Nanobody replacements against a SnoaL-like domain-containing protein

The target is a bacterial SnoaL-like domain-containing protein.

Target sequence: MNTLEIANKLVALCKEGKFDEARVLYAPEAVSVEAGGPPGQSREAVGLAAIQAKGEWWTANHEVHSWQVAGPWPHDDRFIVGFKFDVTMKPTKQRFTMEEMALYTVKDGKIVREEFFYSMGQ

Starting nanobody binder, numbered sequentially along the chain: EVQLVESGGGLVQPGRSLTLSCAASGSTFGINVEGWYRQAPGKQRELVAAILRDTPYYADSVKGRFTISRDNAKNSIYLQMNSLRPEDTALYYCARISVGFYPMTYWGQGTQVTVSS

Computed backbone of the complex, before any changes:
């Protein structure tokens, strides 16, 4: 699959709420980079197992009320997708909207990198 | 790096009041939920109250008796505890929890509240 085909497949799976199934598009060595984190701690999850563990933590700690997926916006070997979630954070009982943009890099027909950008302020 | 320091605990009689304070030093990345948790002996730590911006949450056991508030100028949060009961006896922790897909939780060391005749 080329970059656009991968991007369209990812968006289609995510629109259906199949976020775990979308990981079939990832290379085993894929790297996930978060927009923020504690000083001195890595913002990277390296490898598909680490990416899956991060997703499992997130799902266990949030109740998702609704979601929206925007895009894709492809260019060369990369594409951008927008995500918006209406969630309750279980440990705090606080409800809010989480919004992020994700930049994906494709190599040899697989996603090798995802990098997240999200507003942390206001 | 954030450090949280609680104060205001002590021994009080039932029906009395205490105000807990949590002073933060340093800055956290992004938006944070600030909260108070407590742990009684032999029990799991439980959420007492949390605040995100101006929206509070209270555990059912403390609604109407406890009030969480924030003073941004002093980088501090407070828990006003009224009509204290023996079952409120616990070690009280403040916490700061970042909102995001990679959340960080910062805990204080705790302040003891003992409600006894």
């Amino acid at each position: 699959m080329n970059t656009l085909e991968i991007a369209n497949k990812l968006v289609a799976l995510c629109k259906e709420g199949k976020f775990d199934e979308a990981r079939v598009l990832y290379a085993p060595e894929a790297v996930s980079v978060e927009a923020g984190g504690p000083p001195g701690q890595s913002r990277e999850a390296v490898g598909l197992a680490a990416i899956q563990a991060k997703g499992e933590w997130w799902t266990a700690n949030h109740e998702v009320h609704s979601w929206q997926v925007a895009g894709p916006w492809p260019h060369d070997d990369r594409f951008i997708v927008g995500f918006k979630f209406d969630v309750t954070m279980k440990p705090t009982k606080q409800r809010f909207t989480m919004e992020e943009m994700a930049l994906y890099t494709v190599k040899d027909g697989k996603i090798v990198r995802e990098e997240f950008f999200y507003s942390m302020g206001q | 790096e954030v450090q949280l320091v609680e104060s205001g605990g002590g021994l009080v009689q039932p029906g009395r009041s205490l105000t807990l304070s949590c002073a933060a030093s340093g800055s956290t990345f992004g938006i944070n939920v600030e909260g108070w948790y407590r742990q009684a002996p032999g029990k799991q730590r439980e959420l007492v109250a949390a605040i995100l911006r101006d929206t509070p949450y209270y555990a059912d056991s403390v609604k109407g008796r406890f009030t969480i508030s924030r003073d941004n100028a002093k980088n501090s949060i407070y828990l006003q505890m009224n009509s204290l009961r023996p079952e409120d006896t616990a070690l009280y922790y403040c916490a700061r929890i970042s909102v995001g897909f990679y959340p960080m939780t910062y805990w204080g060391q705790g302040t003891q509240v003992t409600v006894s005749s």

All structures and outcomes here are computed predictions that have not been checked by measurement.

Round 1. What happens on changing the binder's isoleucine 31 to leucine in CDR1, leucine 52 to isoleucine in CDR2 and tyrosine 102 to glycine in CDR3?

Result: Predicted binding is reduced, so the starting design remains the template for further replacements. There, Ile31 makes a backbone hydrogen bond with target Met120, Leu52 rests against target Gln94 and Phe96, and Tyr102 meets target Glu34 and Pro38. The variant cannot be placed reliably, leaving the cause open.

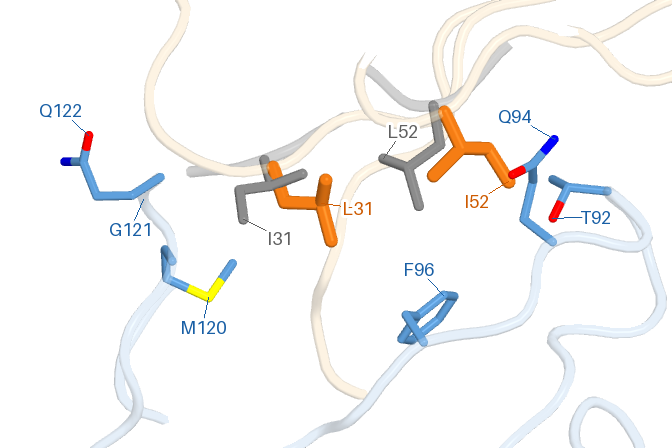
Isoleucine 31 to leucine and leucine 52 to isoleucine, overlaid on the template's pose near target Gln94, Phe96 and Met120, with old side chains gray, new ones orange and target residues blue. Throughout, dashed lines are the polar contacts of just the one model drawn; only those that persist from model to model count as bonds in the text.

Round 2. What if isoleucine 31 to leucine and tyrosine 102 to glycine come with glycine 100 to arginine in CDR3?

Result: Predicted binding is improved, and this becomes the template. Where Gly100 only grazed the surface, the positive Arg100 forms salt bridges with target Glu34 and Glu100 and lies against target Met98, Phe116 and Tyr118. Leu31 trades the backbone bond for packing with target Met98 and Met120, while Gly102 gives up the tyrosine's contacts. The binder shifts, bringing its Phe101 to target Glu34 and Pro38. Charge pairing plausibly helps, but no replacement is isolated.

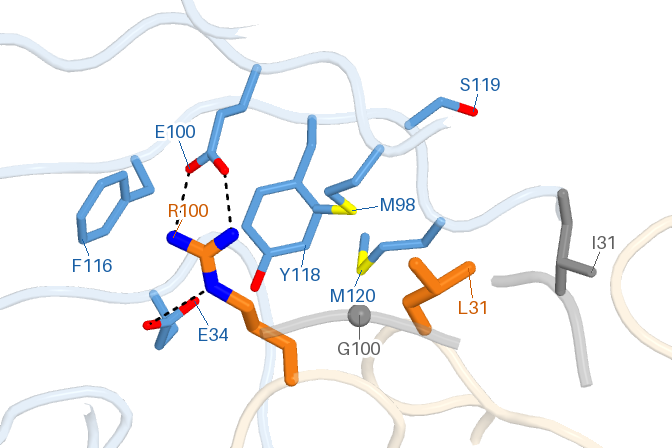
Glycine 100 to arginine and isoleucine 31 to leucine, with target Glu34, Met98, Glu100, Tyr118 and Met120.

Round 3. How does the binder respond to arginine 53 to threonine in CDR2 and valine 99 to phenylalanine in CDR3?

Result: The modelled interaction gets much weaker, and the template stays. Arg53 had hydrogen bonds to the backbone of target Thr97 and Ser119, and Val99 sat against target Phe96. Threonine may be too short or phenylalanine too bulky, but there is no dependable structure to tell.

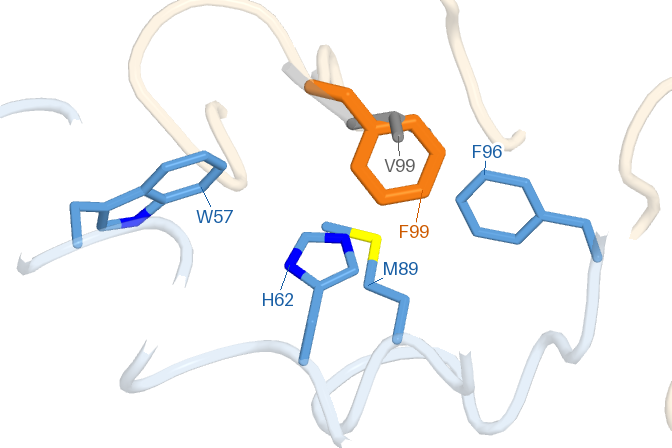
Valine 99 to phenylalanine, overlaid on the template's pose near target Trp57, His62, Met89 and Phe96.

Round 4. What does proline 103 to glycine do in CDR3?

Result: It improves predicted binding and is carried forward. Proline lay against target Trp57, which glycine hardly reaches, but the binder's neighboring Gly102 gains a backbone hydrogen bond to that tryptophan. Removing the rigid proline ring probably lets the loop settle into this bond.

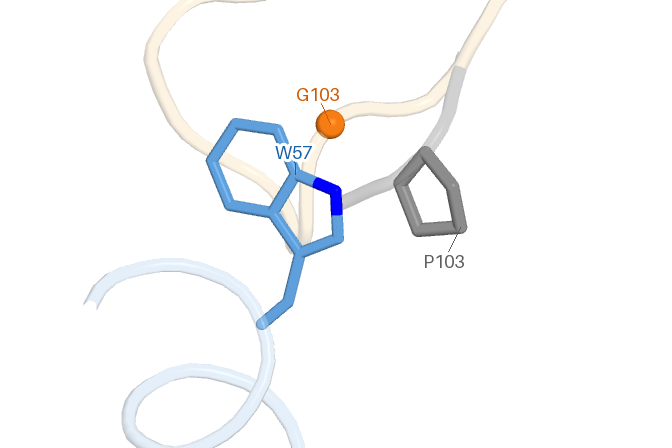
Proline 103 to glycine beside target Trp57.

Round 5. What follows from serine 27 to methionine in CDR1 with glycine 103 to valine?

Result: Predicted binding is greatly reduced, and neither is kept. Ser27 only brushed target Pro39, as Gly103 did target Trp57. Branched valine might restrict the loop, though the variant's placement is too uncertain to show this, and methionine could also contribute.

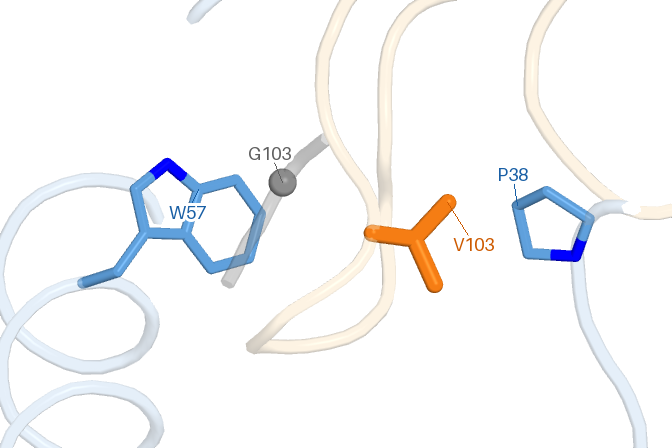
Glycine 103 to valine, overlaid on the template's pose near target Pro38 and Trp57.

Round 6. What about leucine 52 to isoleucine alone?

Result: The modelled interaction gets much weaker, so leucine stays. It fits against target Gln94 and Phe96, whereas isoleucine yields no trustworthy complex. The two are equal in size and both nonpolar, suggesting that branching next to the backbone suits this site poorly. That may also have mattered in round 1.

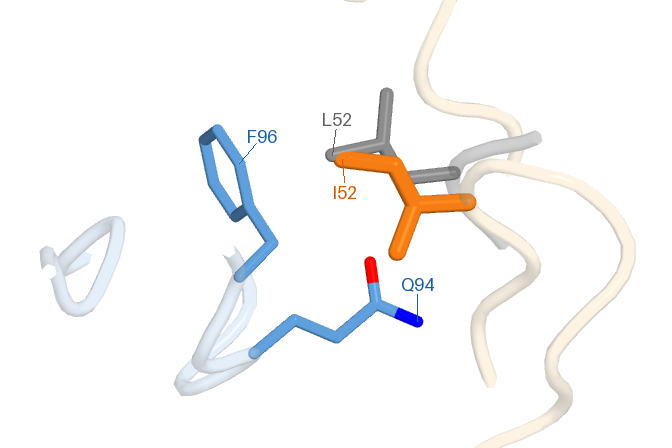
Leucine 52 to isoleucine beside target Gln94 and Phe96.

Round 7. How do proline 56 to threonine in CDR2 and valine 99 to leucine fare?

Result: Predicted binding is sharply reduced, and both are dropped. Position 56 only skims target Gln94 either way. Leu99 keeps target Phe96 and adds target Met89, but the binder's Val33 loses touch with target Gln94, and its Ala50 swaps a backbone hydrogen bond to that residue for packing. Disturbance around this glutamine may outweigh the added nonpolar contact.

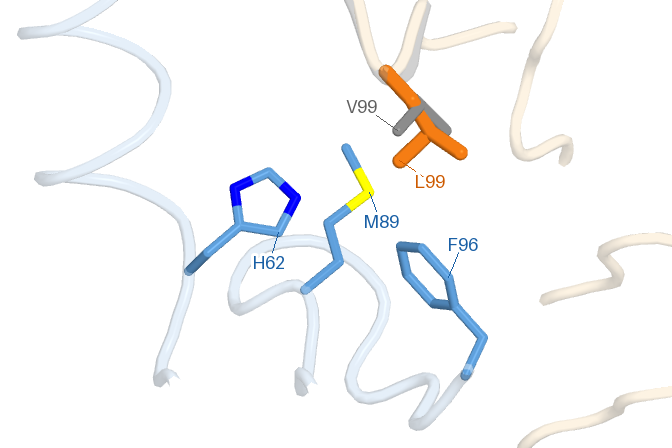
Valine 99 to leucine among target His62, Met89 and Phe96.

Round 8. What comes of alanine 50 to serine and threonine 55 to serine, both in CDR2?

Result: The modelled interaction gets stronger, giving a new template. Both positions keep their backbone hydrogen bonds to target Gln94. Ser50, now bearing a hydroxyl, adds hydrogen bonds to that glutamine and to the backbone of target Thr92, against which it also rests. The binder's Arg53 loses its bond to target Thr97 and meets target Gly121. A small polar group appears to suit position 50, although Ser55 may share the credit.

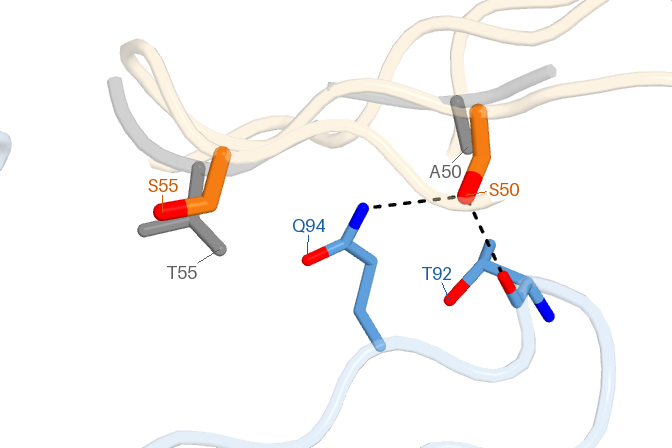
Alanine 50 to serine and threonine 55 to serine, with target Thr92 and Gln94.

Round 9. What is the effect of isoleucine 97 to valine and tyrosine 106 to threonine in CDR3?

Result: Predicted binding is reduced, and the template stands. Val97 still reaches target Met89 and Thr92, but Thr106 lacks the tyrosine's contact with target Pro38. The binder's Leu31 also leaves target Met98 and Met120. Aromatic rings stack well on proline, so losing that pairing is one possible cost.

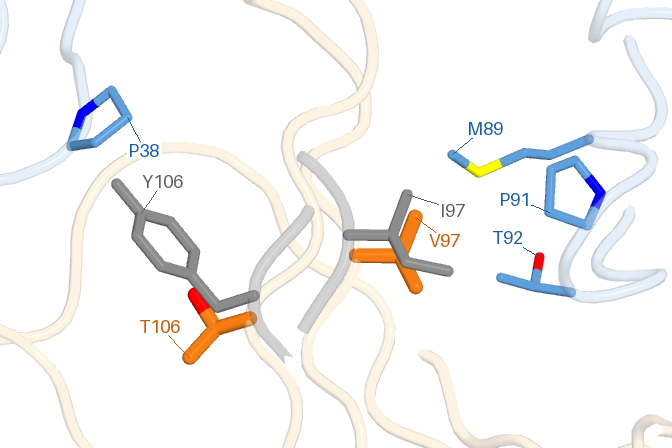
Isoleucine 97 to valine and tyrosine 106 to threonine, with target Pro38, Met89 and Thr92.

Round 10. What if leucine 31 to serine is paired with arginine 53 to tyrosine?

Result: A much weaker modelled interaction rules the pair out. Tyr53 touches target Gly121 as arginine did, but small, polar Ser31 cannot reproduce leucine's packing with target Met98 and Met120. The binder's Arg100 also loses its salt bridge to target Glu34. Both losses probably matter.

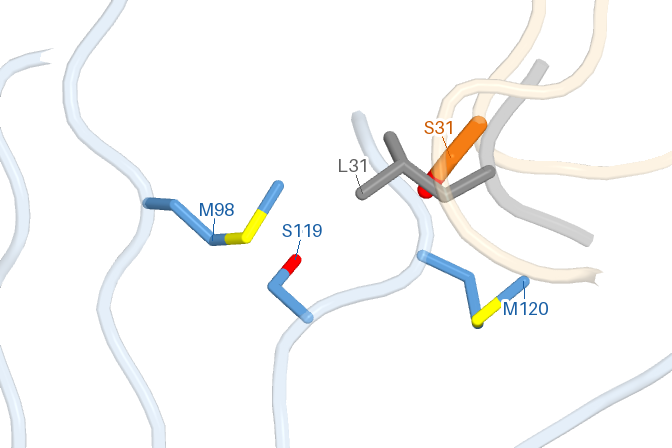
Leucine 31 to serine near target Met98, Ser119 and Met120.

Round 11. What does serine 98 to aspartate do in CDR3?

Result: It reduces predicted binding and is not kept. Both residues make only glancing contact with target Trp57 and Met89, and aspartate also skims target Gly37 and Pro38. A charge may be unwelcome in these largely nonpolar surroundings. Elsewhere, the binder's Leu31 parts from target Met120.

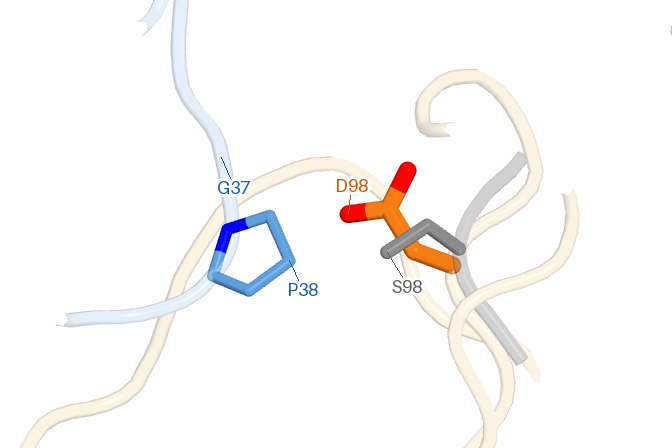
Serine 98 to aspartate near target Gly37 and Pro38.

Round 12. How does arginine 100 to lysine affect the binder?

Result: The modelled interaction gets weaker, so arginine stays. Lysine keeps the salt bridges to target Glu34 and Glu100 and the contact with target Tyr118, but loses close packing with target Glu34 and Met98. Arginine's broad, flat tip seems to offer something beyond charge.

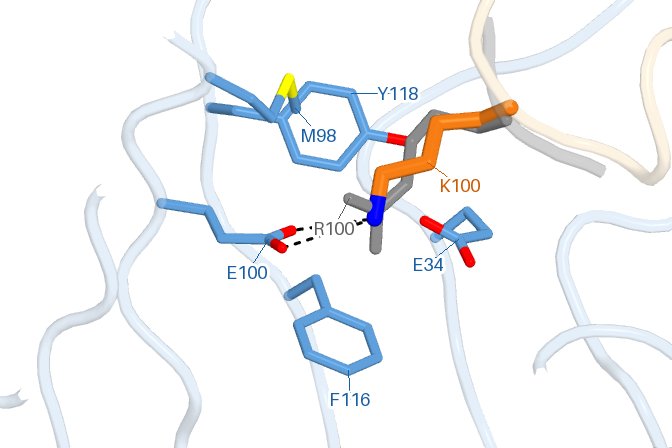
Arginine 100 to lysine among target Glu34, Met98, Glu100 and Tyr118.

Round 13. What happens with serine 98 to valine and glycine 102 to isoleucine?

Result: Predicted binding is reduced, and neither enters the template. Ile102 leans on target Trp57, which glycine only brushed, while Val98 loses serine's faint contacts. The binder's Leu31 regains a backbone bond with target Met120 but leaves target Met98. Branched residues may hinder the loop's preferred shape.

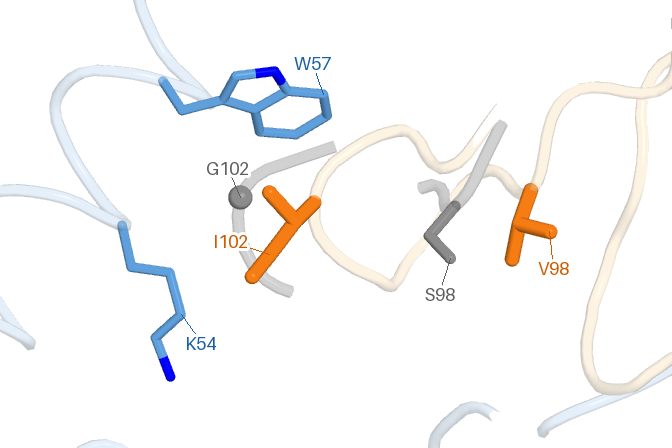
Glycine 102 to isoleucine and serine 98 to valine, with target Lys54 and Trp57.

Round 14. What if tyrosine 57 to asparagine in CDR2 accompanies arginine 100 to lysine?

Result: The modelled interaction gets weaker, and the template holds. Asn57 still meets target Lys93. This time Lys100 retains all of arginine's partners and adds target Trp58, so lost packing at this position cannot be the explanation. Other contacts slip, including binder Ile97 with target Met89, but no clear cause emerges.

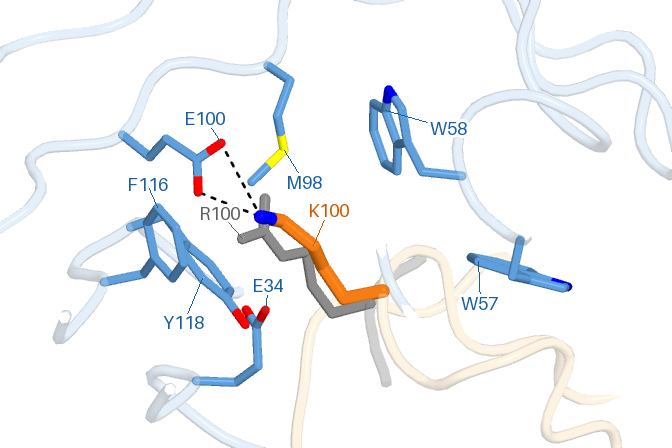
Arginine 100 to lysine with target Glu34, Trp58, Met98, Glu100 and Tyr118.

Round 15. What about arginine 100 to valine?

Result: Predicted binding is reduced, and arginine is retained. Short, uncharged valine still touches target Tyr118 but gives up target Met98 and the salt bridges to target Glu34 and Glu100. This supports a preference for a long, positive side chain at this acidic patch.

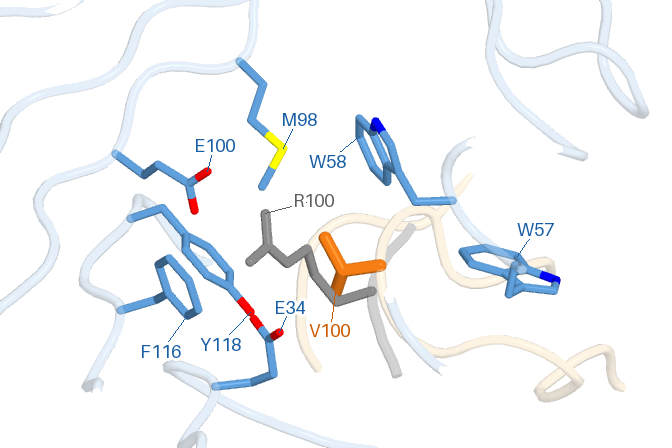
Arginine 100 to valine among target Glu34, Met98, Glu100 and Tyr118.

Round 16. How do serine 27 to glycine, leucine 52 to histidine and glycine 103 to arginine act together?

Result: They weaken the modelled interaction and are set aside. Gly27 nearly loses serine's contact with target Pro39, His52 keeps target Gln94 and Phe96, and Arg103 finds no steady partner where glycine grazed target Trp57. Histidine's polarity or the loss of flexibility at 103 could contribute, but the effects cannot be separated.

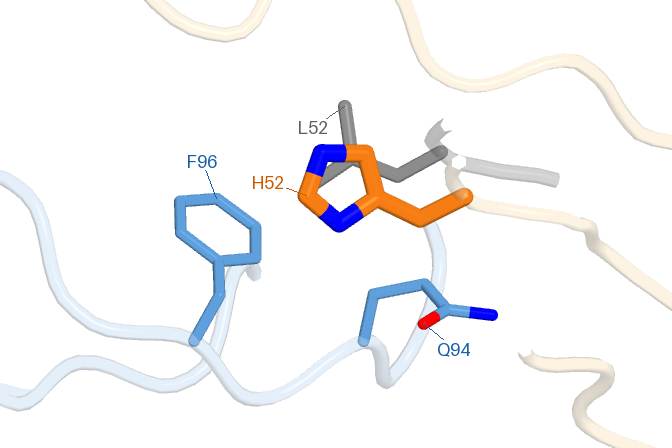
Leucine 52 to histidine beside target Gln94 and Phe96.

The best design is the template from round 8, whose predicted binding is greatly improved over the start and whose interface is modelled with confidence. It carries isoleucine 31 to leucine, alanine 50 to serine, threonine 55 to serine, glycine 100 to arginine, tyrosine 102 to glycine and proline 103 to glycine.

Final sequence: EVQLVESGGGLVQPGRSLTLSCAASGSTFGLNVEGWYRQAPGKQRELVASILRDSPYYADSVKGRFTISRDNAKNSIYLQMNSLRPEDTALYYCARISVRFGGMTYWGQGTQVTVSS

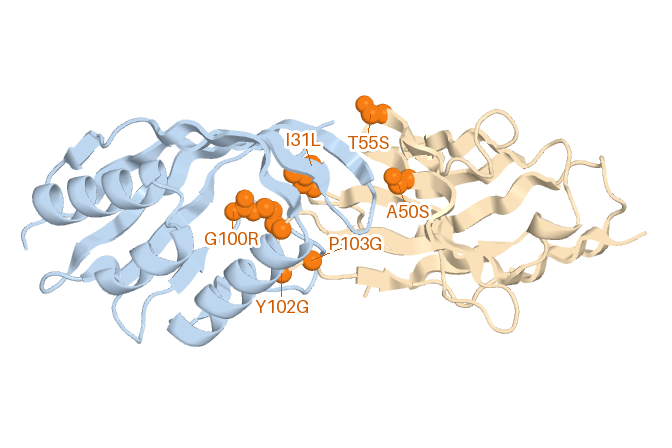
The whole final complex, with the target pale blue, the binder pale orange and side chains that differ from the start as orange spheres.

Against this target, the predictions favor arginine at binder position 100, pairing with target Glu34 and Glu100, followed by aromatic Phe101 and flexible glycines at 102 and 103. They favor nonpolar packing by binder Leu31 with target Met98 and Met120, binder Leu52 and Val99 with target Phe96, binder Ile97 with target Met89, and the ring of binder Tyr106 with target Pro38. Small serines at binder positions 50 and 55 suit the hydrogen bonding around target Thr92 and Gln94.

The predictions most directly disfavor isoleucine at binder position 52, aspartate at 98, and lysine or valine at 100. Larger residues at 99, 102 and 103 and serine at 31 also look best avoided, although that evidence comes mostly from combined replacements.